Interviewer: The target is a Cys-tRNA(Pro)/Cys-tRNA(Cys) deacylase from the Terrabacteria group.

Target sequence: MAKKKRDRGRSGAAGQKPGAAATPALQVLEQAGVPFTEVEYEHAAHMEHGYALDSAQALGLDPATVFKTLLAEVDGKPVVAVVPANAMLNLKALAKAAGGKKGSMMDPAAAERRTGYVTGGISPLGQKITSPTFIDESARELEYMLVSGGKRTLSVKLAPADLVRVAPQGKFAAVADFSRHF

Starting minibinder sequence: SRRAAIRVLREMLAQDDSEDEDEEIVLTDESEDEDIIRALTRLNRRFGNRSGNGLFQQIYQNFIFF

Co-folded model of the target and the binder:
């Protein structure tokens, strides 16, 4: 009998019990019938390079396939950007993609209040108050990508086309800057 | 790296001539992640749009968000 291990490596197709999903992001994926894999991991006591890069390293994944979810504002209006761990969000490019002029990073407390998640675990899916979501165009080259699953220990692996389809007002745009590594 | 991030933030905090004297943030190599996050938040509110300094933005985006 498969016992008591809470291993969540199952693929989520055709959700069985709506209330069984651990996070709002998982609920969105299950309700939409999107194929995905849950990936659990633990962070070190102290971050070395930041959440996404440390996660990619701990999981042995190409940092270009692990994406961070950033809350920003364009002309005072919230927007979400999803960019690779080995890239930065280009705020000017984001502002242009959103049809505005000036981009800035959202304060962590504001991002937590708006999304209902904690920093380091913000998913582009299942946010309490939604915002237009721009996924970096580099994702189009990938069979699968990894984004937060809605808590710091949980990511989900899914196809970029599925993510853009189910994300709020989702679209691909060239919003990442790959020229810097900290 | 964490150490390099702390060094950059300490320098910026030293230059923050805030009119608010309520709380001083002091970072050391032994600071917890939450102290680093507090420093990033304060500095972003003060200098976020004017920090065309790519180093601060790299630290902020990598240490605040996933």

Designer: Every structure and outcome here comes from computational prediction, and none is measured.

Interviewer: What does Phe66→Glu do at the binder's C-terminus?

Designer: The modelled interaction gets much weaker. Phe66 lies against the target's Tyr41, Tyr51, Ala52, Ser55, Val66, Lys68 and Gly120. Glutamate keeps the backbone hydrogen bond to target Thr69 and adds bonds to Tyr41 and Ser148, but these apparently cannot replace the ring's broad packing.

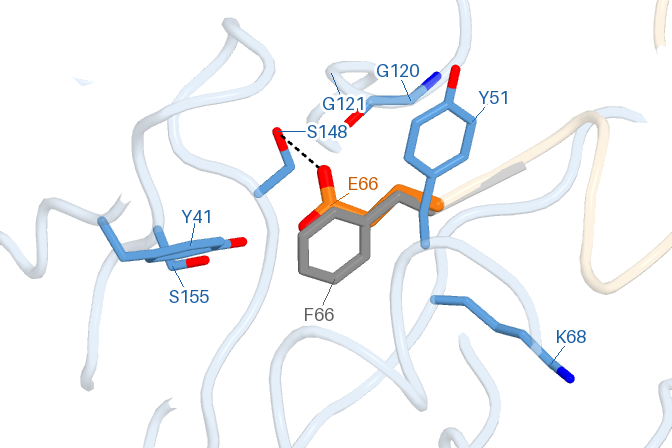
Phe66→Glu near target Tyr41, Tyr51 and Ser148, with the old side chain gray, the new one orange and target residues blue. Here and below, any dashes link polar atoms that lie close in one sampled model; the text goes by what most predictions agree on, which may be fewer bonds.

Interviewer: And Arg2→Thr, in the first helix?

Designer: It is predicted to bind far worse. Arg2 rests on the target loop at His46 and Glu48 and hydrogen-bonds to the backbone of Met47 and Glu48. With threonine, the binder has no reliable placement.

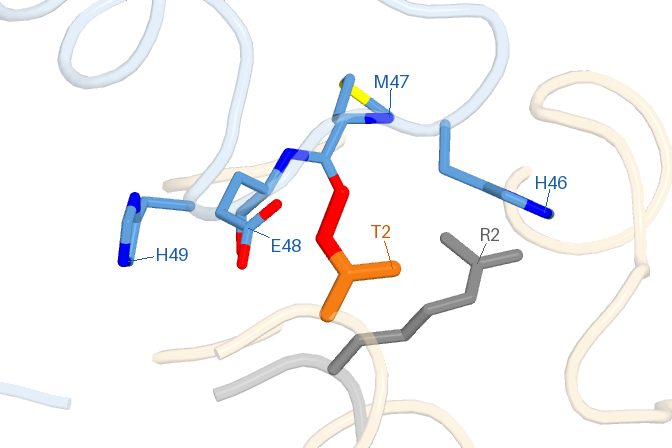
Arg2→Thr beside target His46, Met47 and Glu48.

Interviewer: What about Ser1→Tyr/Ala4→Met/Gln61→Tyr?

Designer: The modelled interface deteriorates sharply, leaving the binder's position uncertain. Originally, Ser1 only grazes the target, Ala4 touches its Phe182, and Gln61 sits among its Leu70, Met88, Leu89 and Met105. All three replacements are bulkier, so crowding is plausible, but none can be singled out.

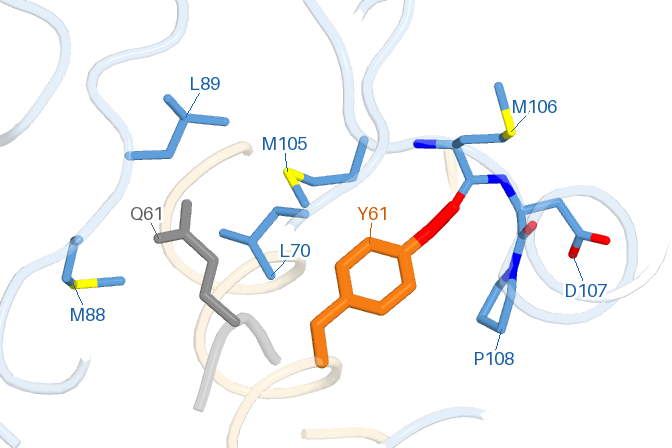
Gln61→Tyr near target Leu70, Leu89 and Met105.

Interviewer: How does Ser1→Trp fare alone?

Designer: It is predicted to impair binding. Tryptophan packs against target His49 and Phe182, which serine hardly reaches, and its backbone bonds to Glu48. Binder Gln58 loses touch with target Arg180, though the contacts don't clearly explain the decline.

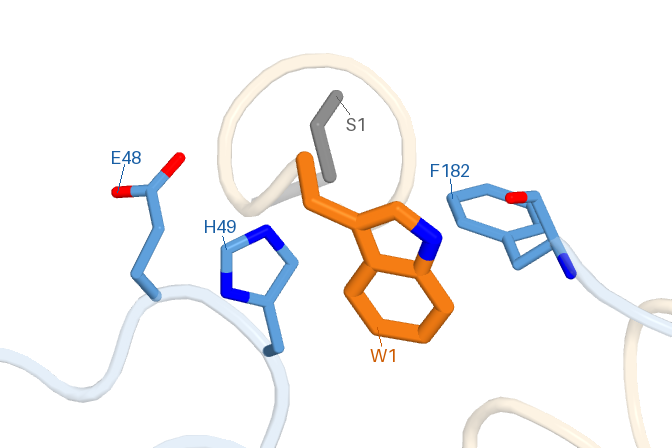
Ser1→Trp beside target Glu48, His49 and Phe182.

Interviewer: What happens with Ile37→Arg in the second helix?

Designer: Predicted binding diminishes greatly. Isoleucine just brushes target Tyr51, and with arginine there is no dependable model of the complex. The long, positively charged side chain may suit this spot poorly.

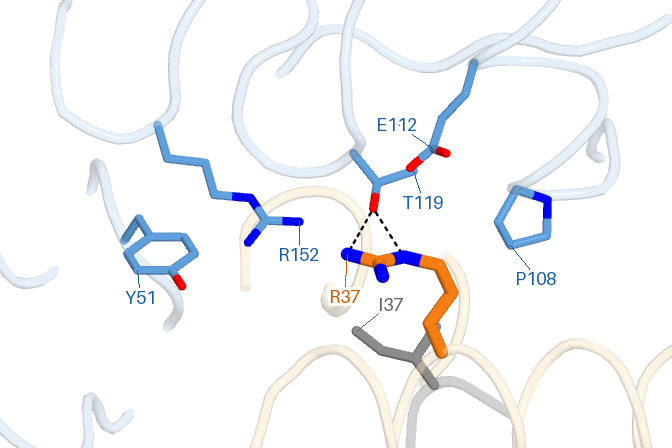
Ile37→Arg near target Tyr51, Pro108 and Arg152.

Interviewer: And Asp33→Glu/Asn49→Leu/Ile64→Val?

Designer: This variant is predicted to bind much worse, with no trustworthy arrangement. It disturbs Asp33, which meets target His46 and bonds to the Met47 backbone, and Ile64, which leans on target Pro108. Asn49 is peripheral. Two of the swaps are conservative, but the responsible mutation is unknown.

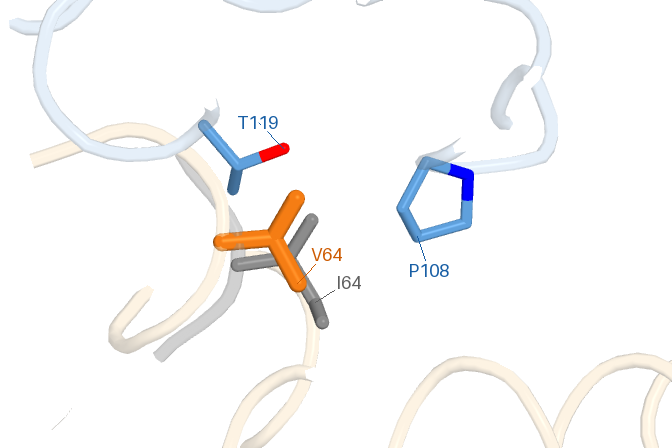
Ile64→Val near target Pro108 and Thr119.

Interviewer: What does Asp33→Leu/Asn49→Gln/Phe66→Met give?

Designer: A far weaker modelled interaction, again without a clear placement. Leucine cannot hydrogen-bond through its side chain as Asp33 can, and methionine lacks Phe66's flat ring. Either could matter, and position 49 cannot be excluded.

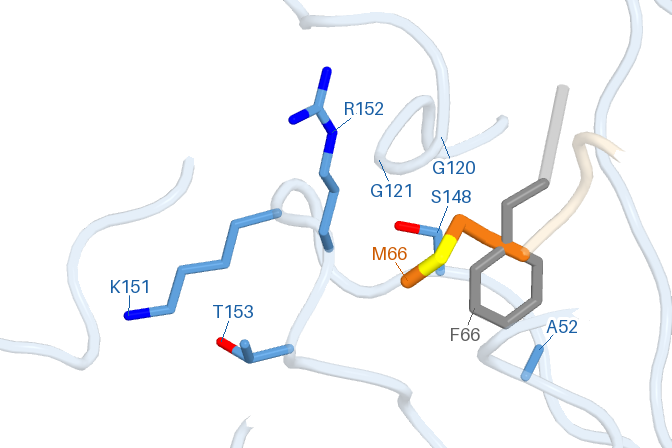
Phe66→Met near target Ala52, Gly120 and Ser148.

Interviewer: How about Ala5→Phe/Asn62→Thr/Phe63→His?

Designer: The modelled interface deteriorates, and the binder shifts. Position 5 moves from target Phe182 to Met47. Thr62 loses asparagine's bonds to target Tyr51 and Lys68, while His63 gives up phenylalanine's packing on Met47 and Gly50. Binder Arg2 also loses its backbone bonds to that loop, and new contacts elsewhere seem not to compensate.

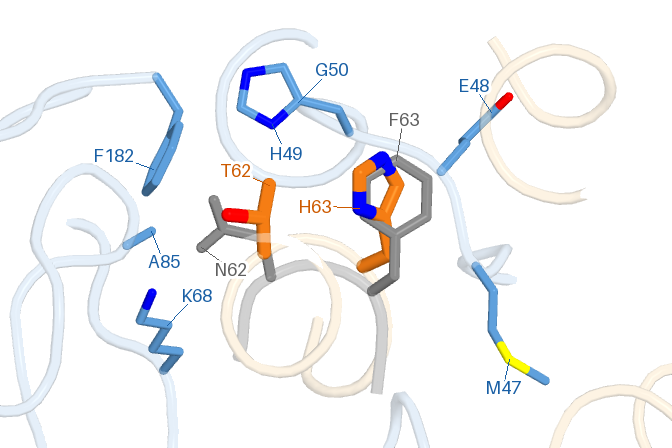
Asn62→Thr/Phe63→His near target Met47, His49, Lys68 and Phe182.

Interviewer: What does Ile37→Gln do?

Designer: It is predicted to improve binding, and this variant becomes the best design so far. Glutamine turns a glancing contact with target Tyr51 into a hydrogen bond, and binder Ile64 gains a backbone bond to target Gly120. Given the arginine result, a neutral amide seems a better partner for this tyrosine than a long cation.

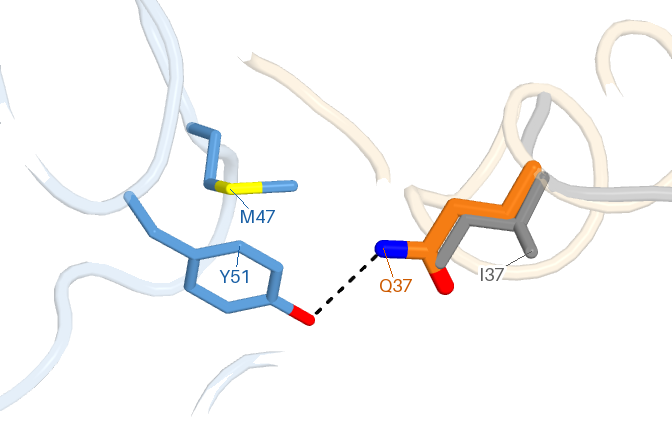
Ile37→Gln beside target Met47 and Tyr51.

Interviewer: With Gln37 in place, what about Asn44→Phe/Leu55→Glu/Asn62→Asp?

Designer: The modelled interaction gets stronger, so all three carry forward into the best design so far. Phe44 covers target Met105, Met106 and Asp107, where asparagine hardly made contact. Glu55 keeps target Phe182 and adds His181. Asp62 retains the backbone bond to target Tyr51 and replaces a hydrogen bond to Lys68 with salt bridges to both Lys68 and Arg180. That charge pairing is an attractive explanation, but this variant doesn't isolate it.

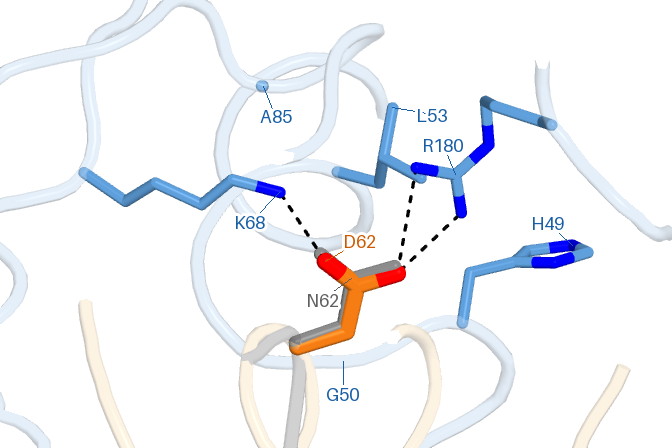
Asn62→Asp near target Lys68 and Arg180.

Interviewer: And Arg2→Trp/Tyr60→Gln/Gln61→Trp on that design?

Designer: Together they are predicted to impair binding severely, and the docking becomes uncertain. Besides Arg2, they replace Tyr60, which packs against target Met105 and Pro108 and bonds to the Met106 backbone, and Gln61, which bonds to the Leu89 backbone. With three well-connected residues changed, the cause stays open.

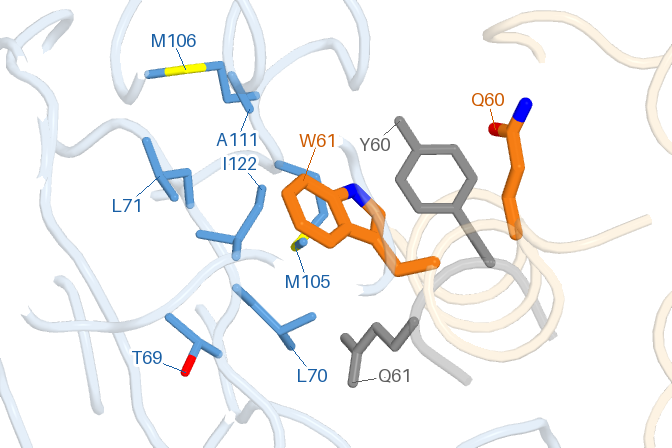
Tyr60→Gln/Gln61→Trp near target Leu70, Met105 and Met106.

Interviewer: What does Phe44→Leu change?

Designer: Predicted binding stays about the same, and Phe44 is kept. Leucine only skims the target's Met105 to Asp107 stretch, while binder Asn49 gains a bond to the Met105 backbone. The ring's packing therefore seems dispensable, or easily compensated.

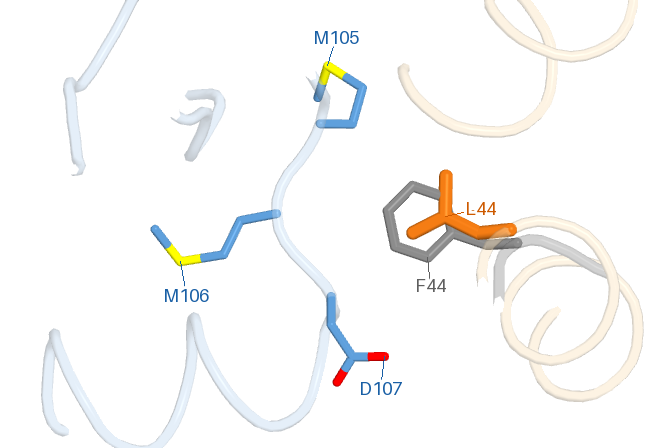
Phe44→Leu beside target Met105, Met106 and Asp107.

Interviewer: How does Glu55→Asp/Ile64→Met/Phe65→His do?

Designer: The modelled interface deteriorates markedly. Asp55 no longer reaches target His181, and Met64 loses Thr119 and the backbone bond to Gly120. Phe65 occupies a hydrophobic pocket of target Leu70, Leu71, Met105, Ala111 and Ile122, where the more polar histidine keeps only Leu70. That looks costly, though the other losses may contribute.

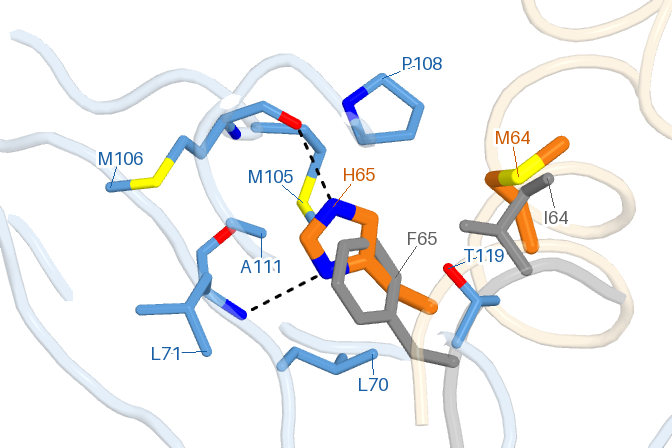
Ile64→Met/Phe65→His near target Leu70, Leu71, Met105 and Pro108.

Interviewer: What about Ala5→Tyr/Phe44→Ile/Gln58→Gly?

Designer: It is predicted to bind worse. Tyr5 adds contacts with target His49 and Phe182, but Ile44 leaves the Met105 stretch. Gly58 loses glutamine's hydrogen bonds to the backbone of target His181 and Phe182, and binder Asp62 loses its bridge to Arg180. Since leucine is tolerated at 44, I suspect position 58, where glycine could also loosen the helix.

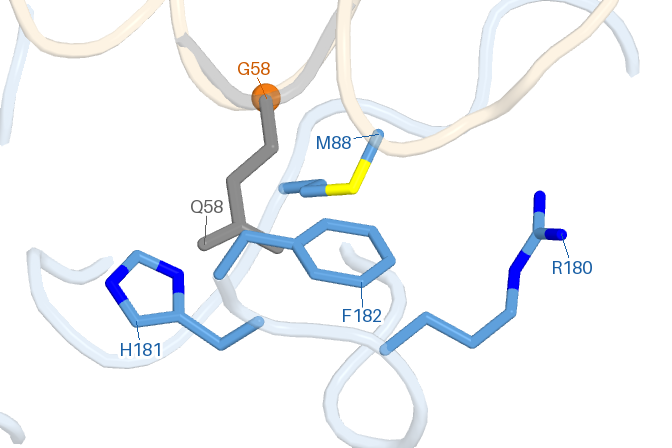
Gln58→Gly near target Met88, Arg180, His181 and Phe182.

Interviewer: And Glu30→Asp/Gln61→Asn/Phe63→Trp?

Designer: The modelled interaction is essentially unchanged, so these are not adopted. Position 30 gives up only a marginal contact with target His46. Asn61 drops the packing on target Leu70 and Met105 but preserves the bond to the Leu89 backbone. Trp63 covers target Met47, His49 and Gly50 as phenylalanine does.

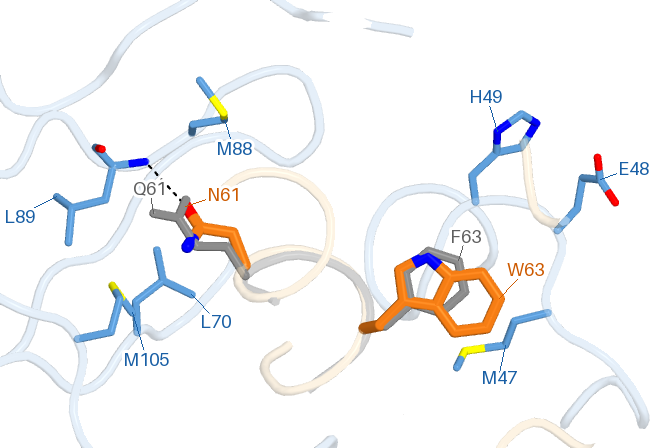
Gln61→Asn/Phe63→Trp near target Met47, His49 and Leu89.

Interviewer: How does Arg2→Thr behave in the best design so far?

Designer: Here too it is predicted to diminish binding greatly. Threonine still bonds to the backbone of target Met47 and Glu48, but loses His46, as does binder Glu32. Binder Thr41 and Arg45 also separate from target Pro108 and Asp107. Arginine's reach may help seat the whole binder.

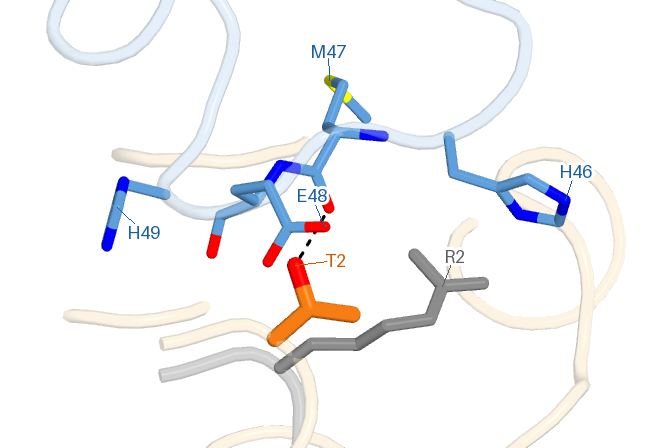
Arg2→Thr next to target His46, Met47, Glu48 and His49.

Interviewer: What about Phe66→Leu?

Designer: The modelled interaction weakens a great deal. Leucine keeps target Tyr51, Ala52 and Lys68, but loses Ser55, Val66, Gly120 and the backbone bond to Thr69. Hydrophobicity alone appears insufficient, and the ring's size and shape probably matter.

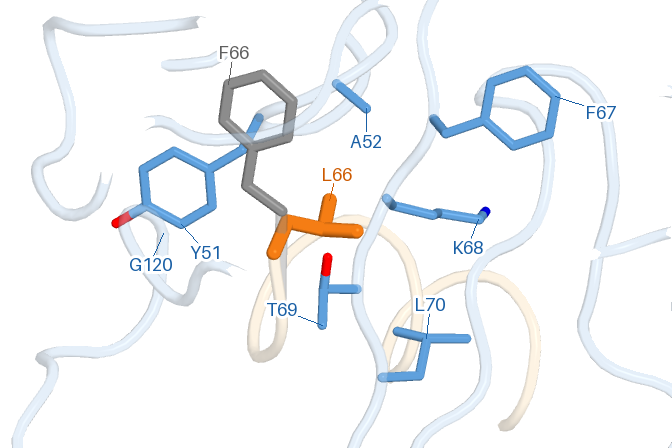
Phe66→Leu near target Tyr51, Ala52, Lys68 and Thr69.

Interviewer: And Gln58→Leu in the third helix?

Designer: It is predicted to bind far worse. Leucine still packs against target Met88 and Arg180, but cannot make the amide's hydrogen bonds to the His181 and Phe182 backbone. Binder Glu55 loses His181, and Asp62 loses its Arg180 bridge. Both losses also occur in the glycine variant, suggesting that Gln58 organizes the target's C-terminal tail.

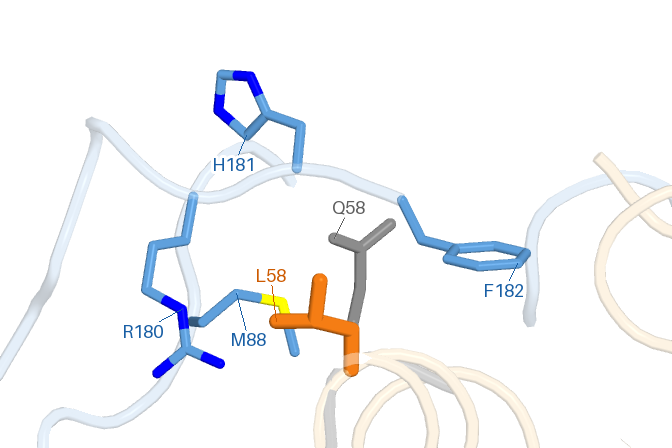
Gln58→Leu beside target Met88, Arg180, His181 and Phe182.

Interviewer: Which design is best overall?

Designer: The one carrying Ile37→Gln/Asn44→Phe/Leu55→Glu/Asn62→Asp. It is predicted to bind far better than the starting design, and its interface is modelled with confidence.

Final sequence: SRRAAIRVLREMLAQDDSEDEDEEIVLTDESEDEDIQRALTRLFRRFGNRSGNGEFQQIYQDFIFF

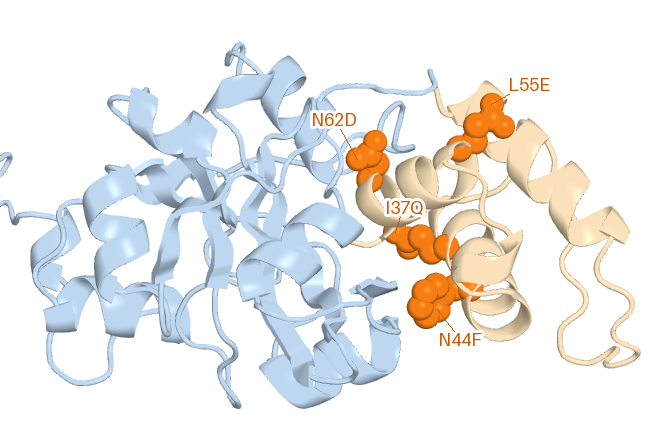
The final complex, with the target pale blue, the binder pale orange and side chains that differ from the start as orange spheres.

Interviewer: What does this target want from a binder?

Designer: The predictions favor an interface built around the binder's third helix and aromatic tail. Phe66 suits the site by target Tyr51 and Lys68, and Phe65 the hydrophobic pocket by Leu70 and Ile122, although the evidence for 65 comes from a combined variant. Binder Tyr60 and Ile64 pack against target Pro108, but neither is tested alone.

Around that core, the predictions favor specific polar partners: Arg2 on the target's His46 to Glu48 loop, Gln37 for its Tyr51, and Gln58 for its C-terminal backbone. Asp62, facing target Lys68 and Arg180, is favored in combination with Phe44 and Glu55. There appears to be room for leucine at binder position 44 and, at least together, asparagine at 61 and tryptophan at 63.

The changes the predictions argue against are removing the ring at 66 or the amide at 58, shortening Arg2, and placing arginine at 37 or tryptophan at 1.